# Design review: a minibinder for a Bacteroidota single-stranded DNA-binding protein

The target was a single-stranded DNA-binding protein from Bacteroidota.

Target sequence: MSINKVILVGNVGKDPVIRYFDKGVAKATFPLATSESYTNQQGETITSTEWHNIVLWRALAEVTEKTVKKGAQLYIVGKIKTRSYVDKEGVNKYITEILADTLVVLDKKQVPVTNARQPDTTGNEVHDKDSVNEPVTPYQADKSNINSDDFGTDNLSKNGPAPNQNDDDLPF

Starting binder sequence: GYSEDELLFIMYRSLKQALLLSSDDEEVLRIFFREFKKEAGFKSDAEMEDFYYDNAHEYEEMKDDIREELQ

In silico complex, binder last:
């Protein structure tokens, strides 16, 4: 028995693409960015960003359509699926996707203490002050608008963990 | 003719039919090509195969999804 479990907290790089294949069979796809930072000996902050191809099916896809947009911060749990296929030119290609089984939208809640108790956060405003005094992650969430232009321009040539080969609209 | 989204819809259904008949990937692909060409109304194998190869990653996603659903 093996374990294949992925846990991600990151920001949506592009509005999800939703496709329907049958009654009750929807698929949603979108790119998700995760970042790590460290400070080198010279005081410079170095940031490394990874892009993930998120795929959700059925009820989760429908929830994604309603609740997820570019820039949203999400908590995702799922598993890695790497697929190979052969293109028209006979070249083996690989794509790695995260097949999600849990989706939680997080970013609506970093509001100032005065309103942090809202269970409902229809207003998503949140790039303002509350993100200012939070740990690094919410701070980088404000930079997510910047990240939306940076969602991966990756190509998948082979090797399973590579990003997809087309990154402009990471969903297929 | 059919739009790309409509063709992908037909592809999913054709693949589901094939997976009900076999668990062998090579046999599934052969059955799928037959059903997909027919259901989507492709006039030639080459036209159908062009669409398939352009969307081969989607085919693999669909195959995994359908197999999990059929368990």
């Amino acid at each position: 028995m093996s374990i294949n479990k992925v846990i991600l907290v990151g920001n949506v790089g592009k509005d999800p693409v939703i496709r329907y294949f049958d009654k009750g069979v929807a698929k949603a796809t979108f790119p998700l960015a995760t970042s790590e930072s460290y400070t080198n000996q010279q005081g410079e902050t170095i940031t490394s960003t990874e892009w993930h191809n998120i795929v959700l099916w059925r009820a989760l896809a429908e929830v994604t359509e309603k609740t997820v947009k570019k820039g949203a911060q999400l908590y995702i749990v799922g598993k890695i699926k790497t697929r190979s296929y052969v293109d028209k030119e006979g070249v083996n290609k690989y794509i790695t996707e995260i097949l999600a089984d849990t989706l939680v939208v997080l970013d609506k809640k970093q509001v100032p203490v005065t309103n942090a108790r809202q269970p409902d956060t229809t207003g998503n405003e949140v790039h303002d002050k509350d993100s200012v005094n939070e740990p690094v992650t919410p701070y980088q969430a404000d930079k997510s608008n910047i990240n939306s232009d940076d969602f991966g321009t990756d190509n998948l040539s082979k090797n399973g963990p590579a990003p997809n080969q087309n990154d402009d609209d990471l969903p297929f | 003719g059919y739009s790309e989204d409509e063709l992908l819809f037909i592809m999913y259904r054709s693949l589901k039919q094939a997976l009900l008949l076999s668990s062998d990937d090579e046999e599934v692909l052969r059955i799928f090509f037959r059903e997909f060409k027919k259901e989507a109304g492709f006039k030639s194998d080459a036209e159908m195969e062009d669409f398939y190869y352009d969307n081969a990653h989607e085919y693999e996603e669909m195959k995994d999804d359908i197999r999990e659903e059929l368990q």

Nothing here was measured in the laboratory; both the structures and the effects on binding were predicted by computation.

## 1. Glu61Ser

The first swap put serine at position 61 in the binder's third helix. The original glutamate formed a salt bridge with target Lys27 and lay against target Arg83 and Glu97. Predicted affinity rose over that of the starting design.

Ser61 held on to Lys27 through a hydrogen bond, while new contacts appeared from binder Phe9 and Tyr12 to target Asp22, and from binder Glu58 to target Phe21. The likely benefit was removing a negative charge beside Glu97 while still giving the lysine a partner. This design became the template, the running best on which further swaps were made.

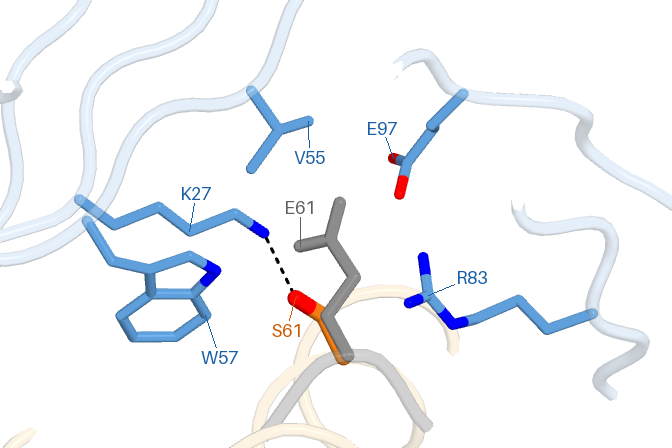
Glu61Ser, with the old side chain in gray, the new one in orange, and target Lys27, Val55, Trp57, Arg83 and Glu97 in blue. These views use one predicted model apiece and draw its polar contacts as dashes; only those that persist from model to model count as bonds in the text.

## 2. Asp64Tyr

Binder Asp64, on helix 3, was paired with target Arg83 in a salt bridge. With tyrosine in its place, computed binding went down relative to the template.

The ring rested on target Lys81 and Leu99 instead, and the binder shifted on the target. That new packing apparently did not repay the loss of the charge pair, and Asp64 was retained.

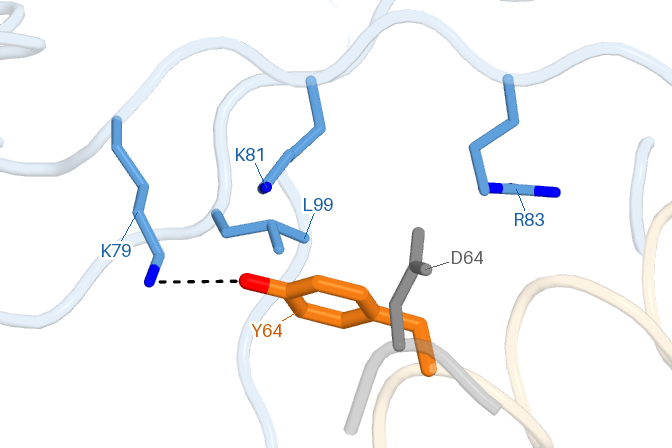
Asp64Tyr beside target Lys79, Lys81, Arg83 and Leu99.

## 3. Tyr53Ile and Ser61Asn

This design changed two helix 3 residues. Isoleucine replaced Tyr53, which lay across target Val86, Asp87 and Lys88, and asparagine replaced Ser61, the hydrogen-bond partner of target Lys27. The pair was predicted to be severely damaging, and neither swap was kept.

The binder could not be placed reliably, so its new contacts were unknown. A branched isoleucine may have covered the target less well than a flat ring, but the longer side chain at position 61 could also have contributed.

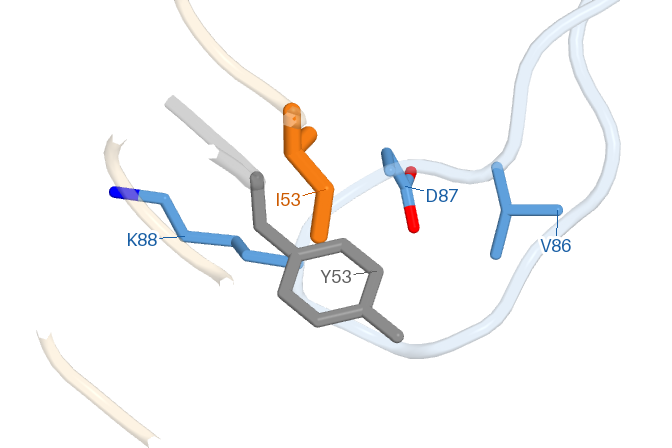
Tyr53Ile laid onto the template's pose, with target Val86, Asp87 and Lys88.

## 4. Ala56Met

Ala56 on binder helix 3 sat against target Tyr85. Lengthening it to methionine was predicted to diminish binding sharply, and the alanine stayed.

No trustworthy model of the complex emerged. One plausible reading was that the helix passed close to Tyr85, leaving room for a methyl group but not for a long side chain.

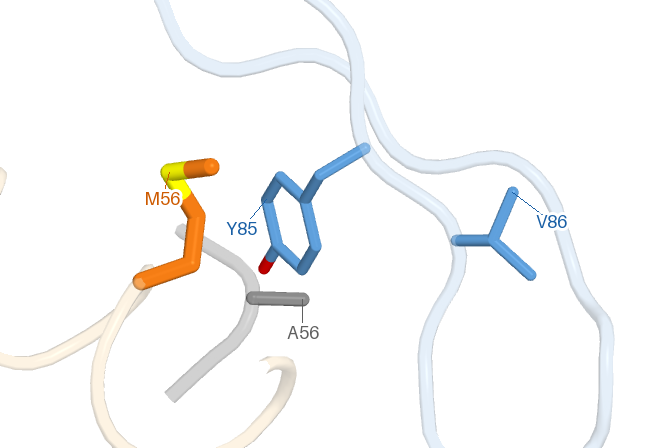
Ala56Met superimposed on the earlier pose, next to target Tyr85 and Val86.

## 5. Glu69Asp

Near the end of helix 3, binder Glu69 made a salt bridge with Arg58 in a target loop. Aspartate offered the same charge on a side chain shorter by one methylene. Predicted affinity fell steeply, so the template kept its glutamate.

The modelled placement was too uncertain to interpret. A shorter reach toward Arg58 may have mattered, although that contact alone did not explain so large an effect.

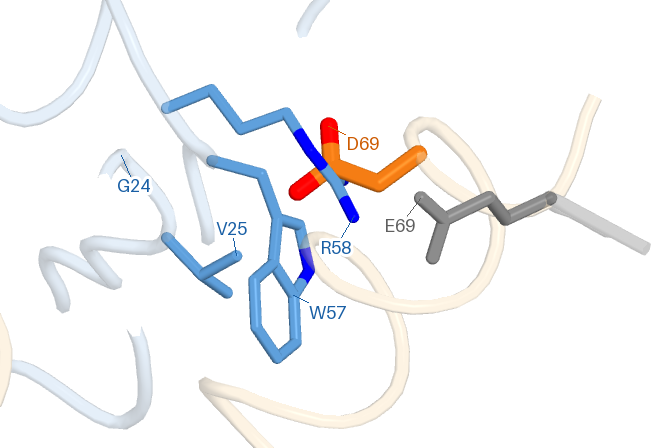
Glu69Asp overlaid on the template's pose, with target Gly24, Val25, Trp57 and Arg58.

## 6. Asp54Val

Valine was tried in place of Asp54, a helix 3 residue that formed a salt bridge with Lys88 in a target loop. The swap was expected to hurt badly and was dropped.

The prediction gave no dependable binding geometry. Valine could not pair with the lysine's charge, and its branched side chain is generally a mediocre fit for helices. Loss of the salt bridge seemed the simplest explanation.

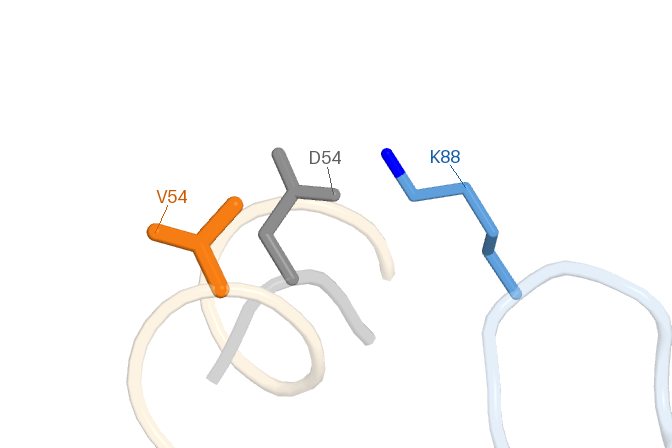
Asp54Val and target Lys88, with the variant placed on the earlier pose.

## 7. Tyr12Leu

On binder helix 1, Tyr12 nestled against target Phe21, Asp22 and Val25. When it became leucine, computed binding went far down, and the template was left unchanged.

Where this variant would sit remained unclear. Leucine was still hydrophobic but lacked the ring and hydroxyl, which suggested that this partly aromatic, partly polar patch suited the shape and reach of tyrosine.

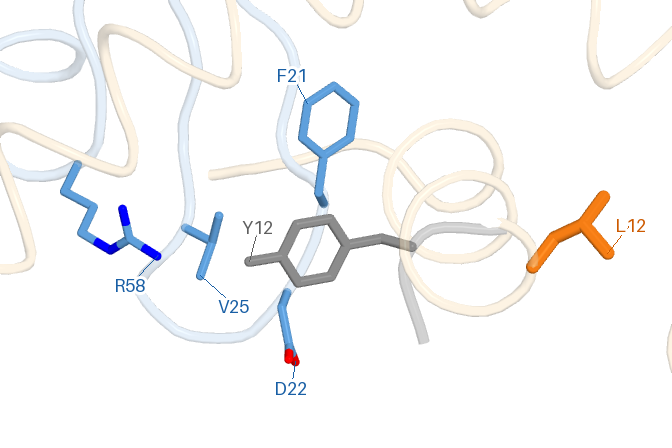
Tyr12Leu mapped onto the template's pose, among target Phe21, Asp22, Val25 and Arg58.

## 8. Asp54Trp and Met62Tyr

Two aromatic residues entered helix 3 together: tryptophan for Asp54, the charge partner of target Lys88, and tyrosine for Met62, which touched target Phe21. A large fall in predicted affinity followed, and both swaps were discarded.

No contacts could be assigned with confidence. As with Asp54Val, the acid facing Lys88 was gone, which may have been enough. Crowding near Phe21 was also possible, but the two effects could not be separated.

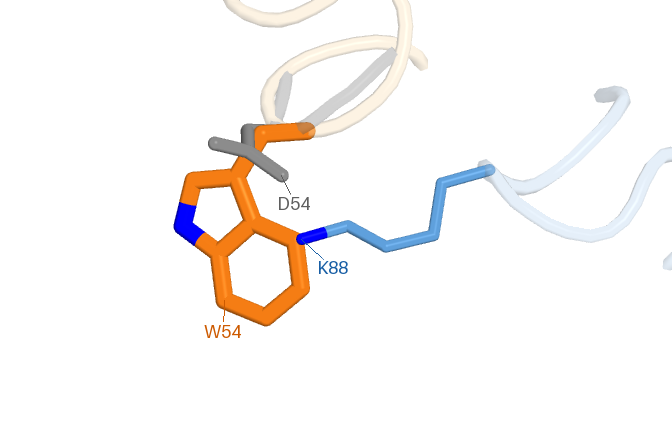
Asp54Trp laid onto the earlier pose, beside target Lys88.

## 9. Asp65Arg

Binder Asp65 on helix 3 lay against target Trp57 and formed a salt bridge with target Arg58. Reversing its charge with arginine was predicted to be highly damaging, so the aspartate remained in the template.

The model did not settle on a credible complex. Most likely, an attraction to Arg58 had turned into repulsion between two positive side chains.

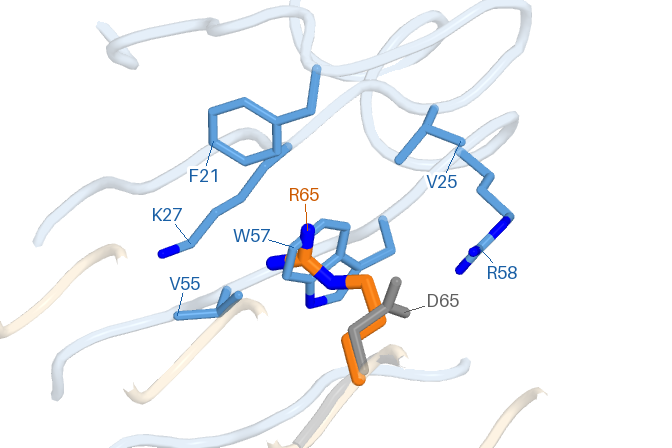
Asp65Arg set on the template's pose, with target Phe21, Val25, Lys27, Val55, Trp57 and Arg58.

## 10. His57Thr and Glu58Phe

In the middle of helix 3, binder His57 became threonine and binder Glu58 became phenylalanine. The histidine had leaned on target Tyr85, while the glutamate had touched target Phe21 and formed a salt bridge with target Lys27. Together the swaps were expected to hurt greatly, and neither was carried forward.

With the binder's position uncertain, the cause could only be inferred. Threonine offered less surface to Tyr85, and phenylalanine offered no charge to Lys27; either loss could have dominated.

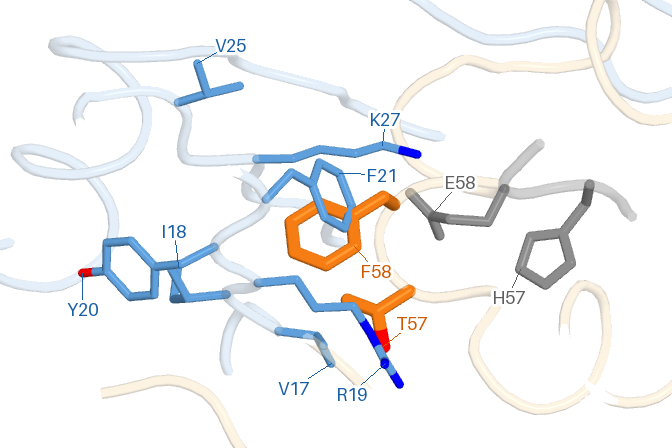
His57Thr and Glu58Phe overlaid on the earlier pose, with target Val17, Ile18, Arg19, Tyr20, Phe21, Val25 and Lys27.

## 11. Tyr53Gln and Asp65Trp

Glutamine replaced binder Tyr53, which covered target Val86 through Lys88, and tryptophan replaced binder Asp65, which contacted target Trp57 and paired with target Arg58. Computed binding went down sharply, and the template stood.

There was no reliable structure to inspect. The design had given up both an aromatic contact and a salt bridge, so it did not show whether a ring at position 65 was unfavorable in itself.

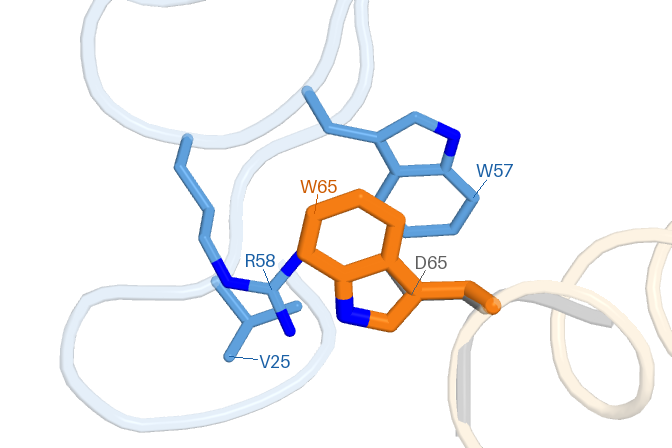
Asp65Trp superimposed on the template's pose, near target Val25, Trp57 and Arg58.

## 12. Tyr53Asn and Met62Ile

Here binder Tyr53, lying along target Val86, Asp87 and Lys88, became asparagine, and binder Met62, against target Phe21, became isoleucine. The combination was predicted to diminish binding severely and was set aside.

The bound arrangement was unresolved. Another steep loss on removing Tyr53 pointed toward its ring, though each such design so far had carried a second swap. Isoleucine may also have fitted Phe21 less readily than flexible methionine.

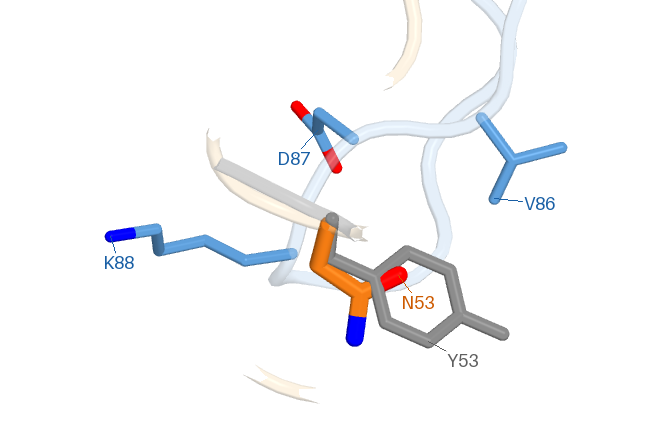
Tyr53Asn placed on the earlier pose, alongside target Val86, Asp87 and Lys88.

## 13. Phe9Trp

Phe9 on binder helix 1 touched target Phe21 and Asp22. Enlarging it to tryptophan was predicted to be advantageous, and Trp9 joined Ser61 in the new template.

The indole met the same target residues, and far along the interface binder Asp50 gained a salt bridge with target Lys88. The benefit may have come from a better local fit or from that distant pairing; the contacts did not distinguish them.

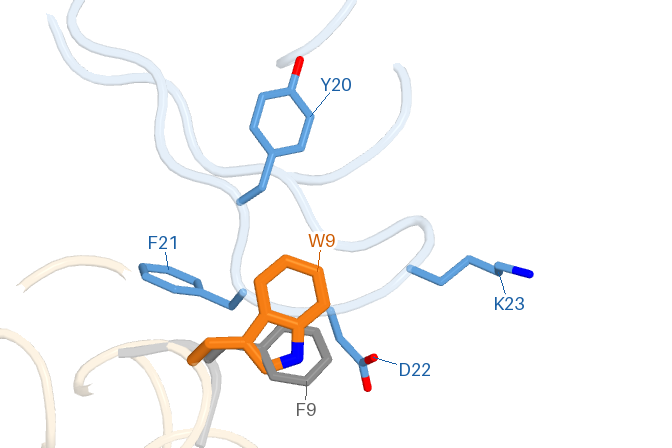
Phe9Trp with target Tyr20, Phe21, Asp22 and Lys23.

## 14. Tyr53Lys

Binder Tyr53, still resting on target Val86, Asp87 and Lys88, was changed to lysine with no accompanying swap. Predicted affinity fell far below the template's, and the tyrosine was kept.

Although the complex could not be modelled convincingly, this design isolated the position. Repulsion from Lys88 may have added to the cost, but loss of the aromatic ring was the explanation that also fitted the isoleucine, glutamine and asparagine designs.

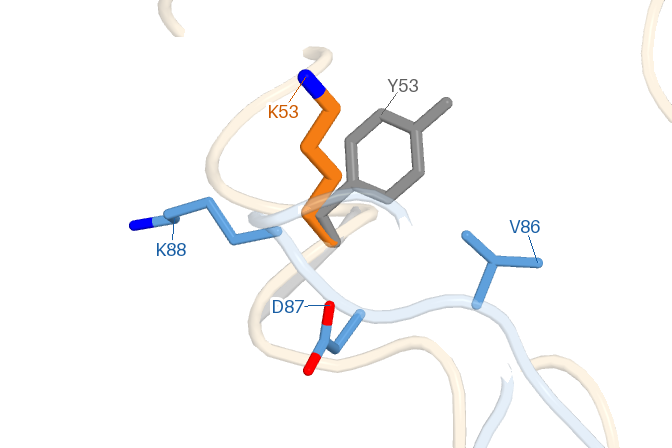
Tyr53Lys overlaid on the template's pose, facing target Val86, Asp87 and Lys88.

## 15. Trp9Tyr

Tyrosine was substituted for binder Trp9, which lay against target Phe21 and Asp22. Computed binding went down, leaving tryptophan in the template.

Tyr9 preserved that packing and added a hydrogen bond to Asp22, so the contacts did not account for the decline. An extra hydrogen bond need not be a net gain, since both partners give up interactions with water to form it.

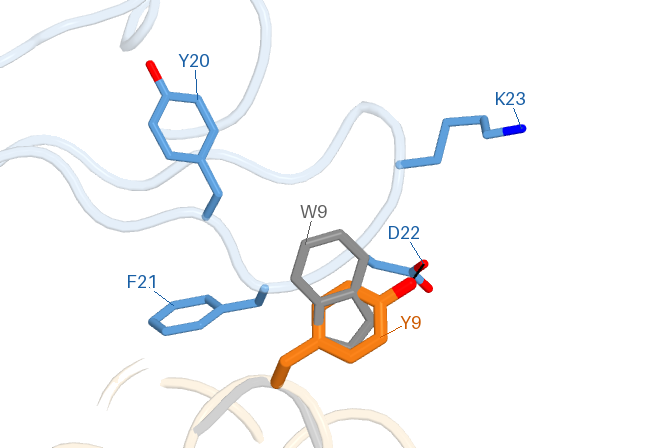
Trp9Tyr with the old binder laid onto the new pose, near target Tyr20, Phe21, Asp22 and Lys23.

## 16. Trp9His

The same binder tryptophan, in contact with target Phe21 and Asp22, was next exchanged for histidine. This swap was predicted to boost binding, and the template now carried His9 and Ser61.

The smaller ring stayed against Phe21, left Asp22 and formed a hydrogen bond to the backbone of target Tyr20. Ring size alone could not explain the order of the residues tried here. Histidine may instead have placed a polar group in a more useful spot than tyrosine had.

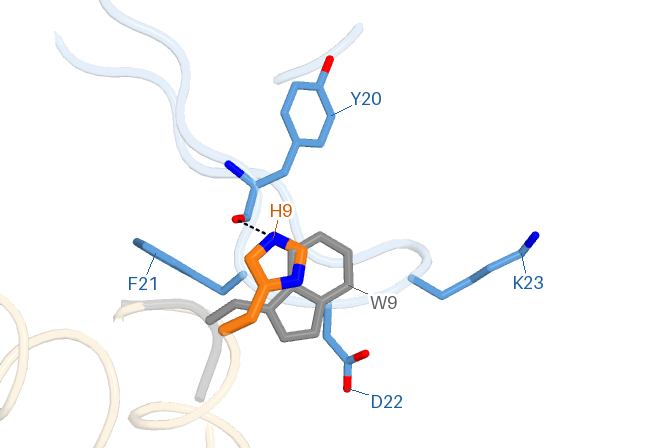
Trp9His next to target Tyr20, Phe21, Asp22 and Lys23.

## 17. Asp50Trp

Early in helix 3, binder Asp50 formed a salt bridge with target Lys88. Replacing it with tryptophan was expected to hurt, and the swap was not adopted.

Trp50 still lay against the lysine, but the charge pairing was gone. As at binder position 54, an acid appeared to serve Lys88 better than a hydrophobic side chain, although the penalty here was smaller.

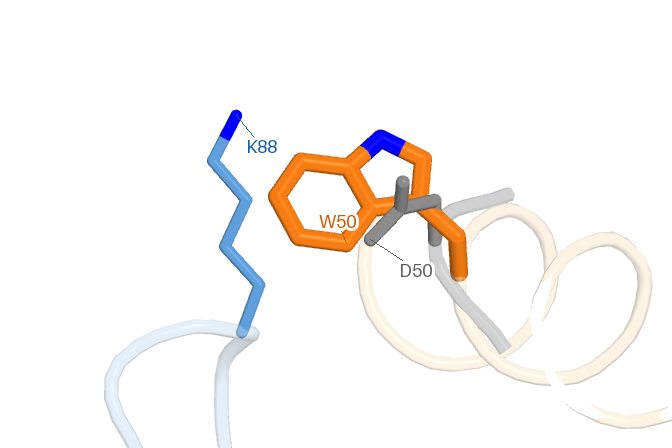
Asp50Trp beside target Lys88.

## 18. His9Ala and Asp65Tyr

Alanine replaced binder His9, which touched target Phe21 and hydrogen-bonded to the target backbone at Tyr20. Tyrosine replaced binder Asp65, which met target Trp57 and formed a salt bridge with target Arg58. Predicted affinity rose, and both swaps were kept.

The binder shifted, and its Glu4 lost a salt bridge with target Arg19. Ala9 retained only the Phe21 contact, while Tyr65 spread over target Val25 and Trp57 and hydrogen-bonded to Arg58. Tyrosine plausibly covered more hydrophobic surface while still satisfying the arginine, and alanine may have made room for the shift. Neither was tried alone, so the gain belonged to the pair.

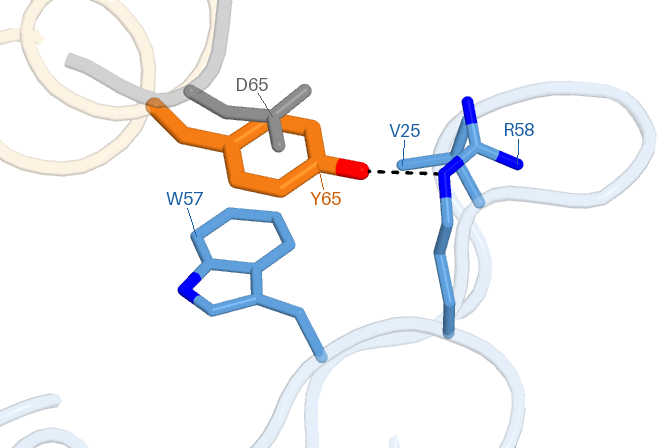
Asp65Tyr with target Val25, Trp57 and Arg58.

## The best design and what the target favored

Design 18 was the best overall, with predicted binding far above that of the start. It differed from the starting sequence by Phe9Ala, Glu61Ser and Asp65Tyr.

Final binder sequence: GYSEDELLAIMYRSLKQALLLSSDDEEVLRIFFREFKKEAGFKSDAEMEDFYYDNAHEYESMKDYIREELQ

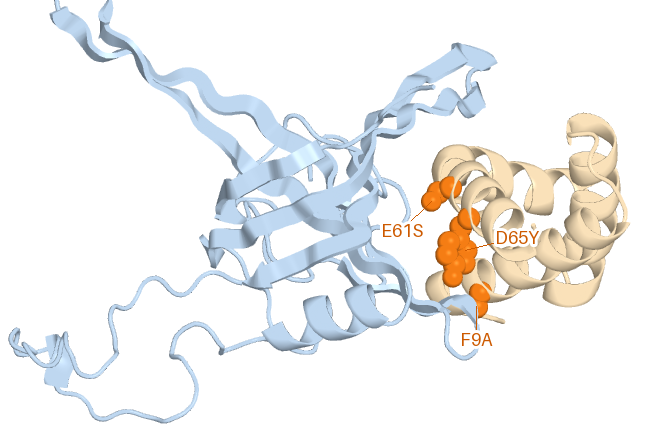
The whole final complex, with the target in pale blue, the binder in pale orange, and the side chains from Phe9Ala, Glu61Ser and Asp65Tyr as orange spheres.

The predictions favored a binder whose first and third helices covered two areas of the target. Around target Phe21, Val25 and Trp57, the packing came from binder Ala9, Tyr12, Met62 and Tyr65, with tyrosine strongly preferred to leucine at position 12. Along target Tyr85 to Lys88, they favored the ring of binder Tyr53 and a small residue at position 56. Binder His57 also packed there, but like Met62 it was never changed alone. Position 9 accepted varied side chains: histidine led the single swaps, and alanine was supported only in company with Tyr65.

Around that packing, the predictions favored acids facing the target's basic residues, notably binder Asp50 and Asp54 at Lys88 and binder Asp64 at Arg83. The final model also paired binder Asp5, Glu58 and Glu68 with target Arg19, Lys27 and Lys79, respectively. Binder Glu69 was sensitive to shortening, although its salt bridge was absent from the final model. At position 61, close to target Glu97, a small neutral serine was preferred to glutamate.

The changes to avoid, by these predictions, were removing the ring at binder position 12 or 53, adding bulk at 56, placing a positive charge at 53 or 65, and trading the acids at 50, 54 or 64 for hydrophobic or aromatic side chains. In the favored designs, where a swap removed a residue's own salt bridge, the new side chain kept a hydrogen bond to the same target partner.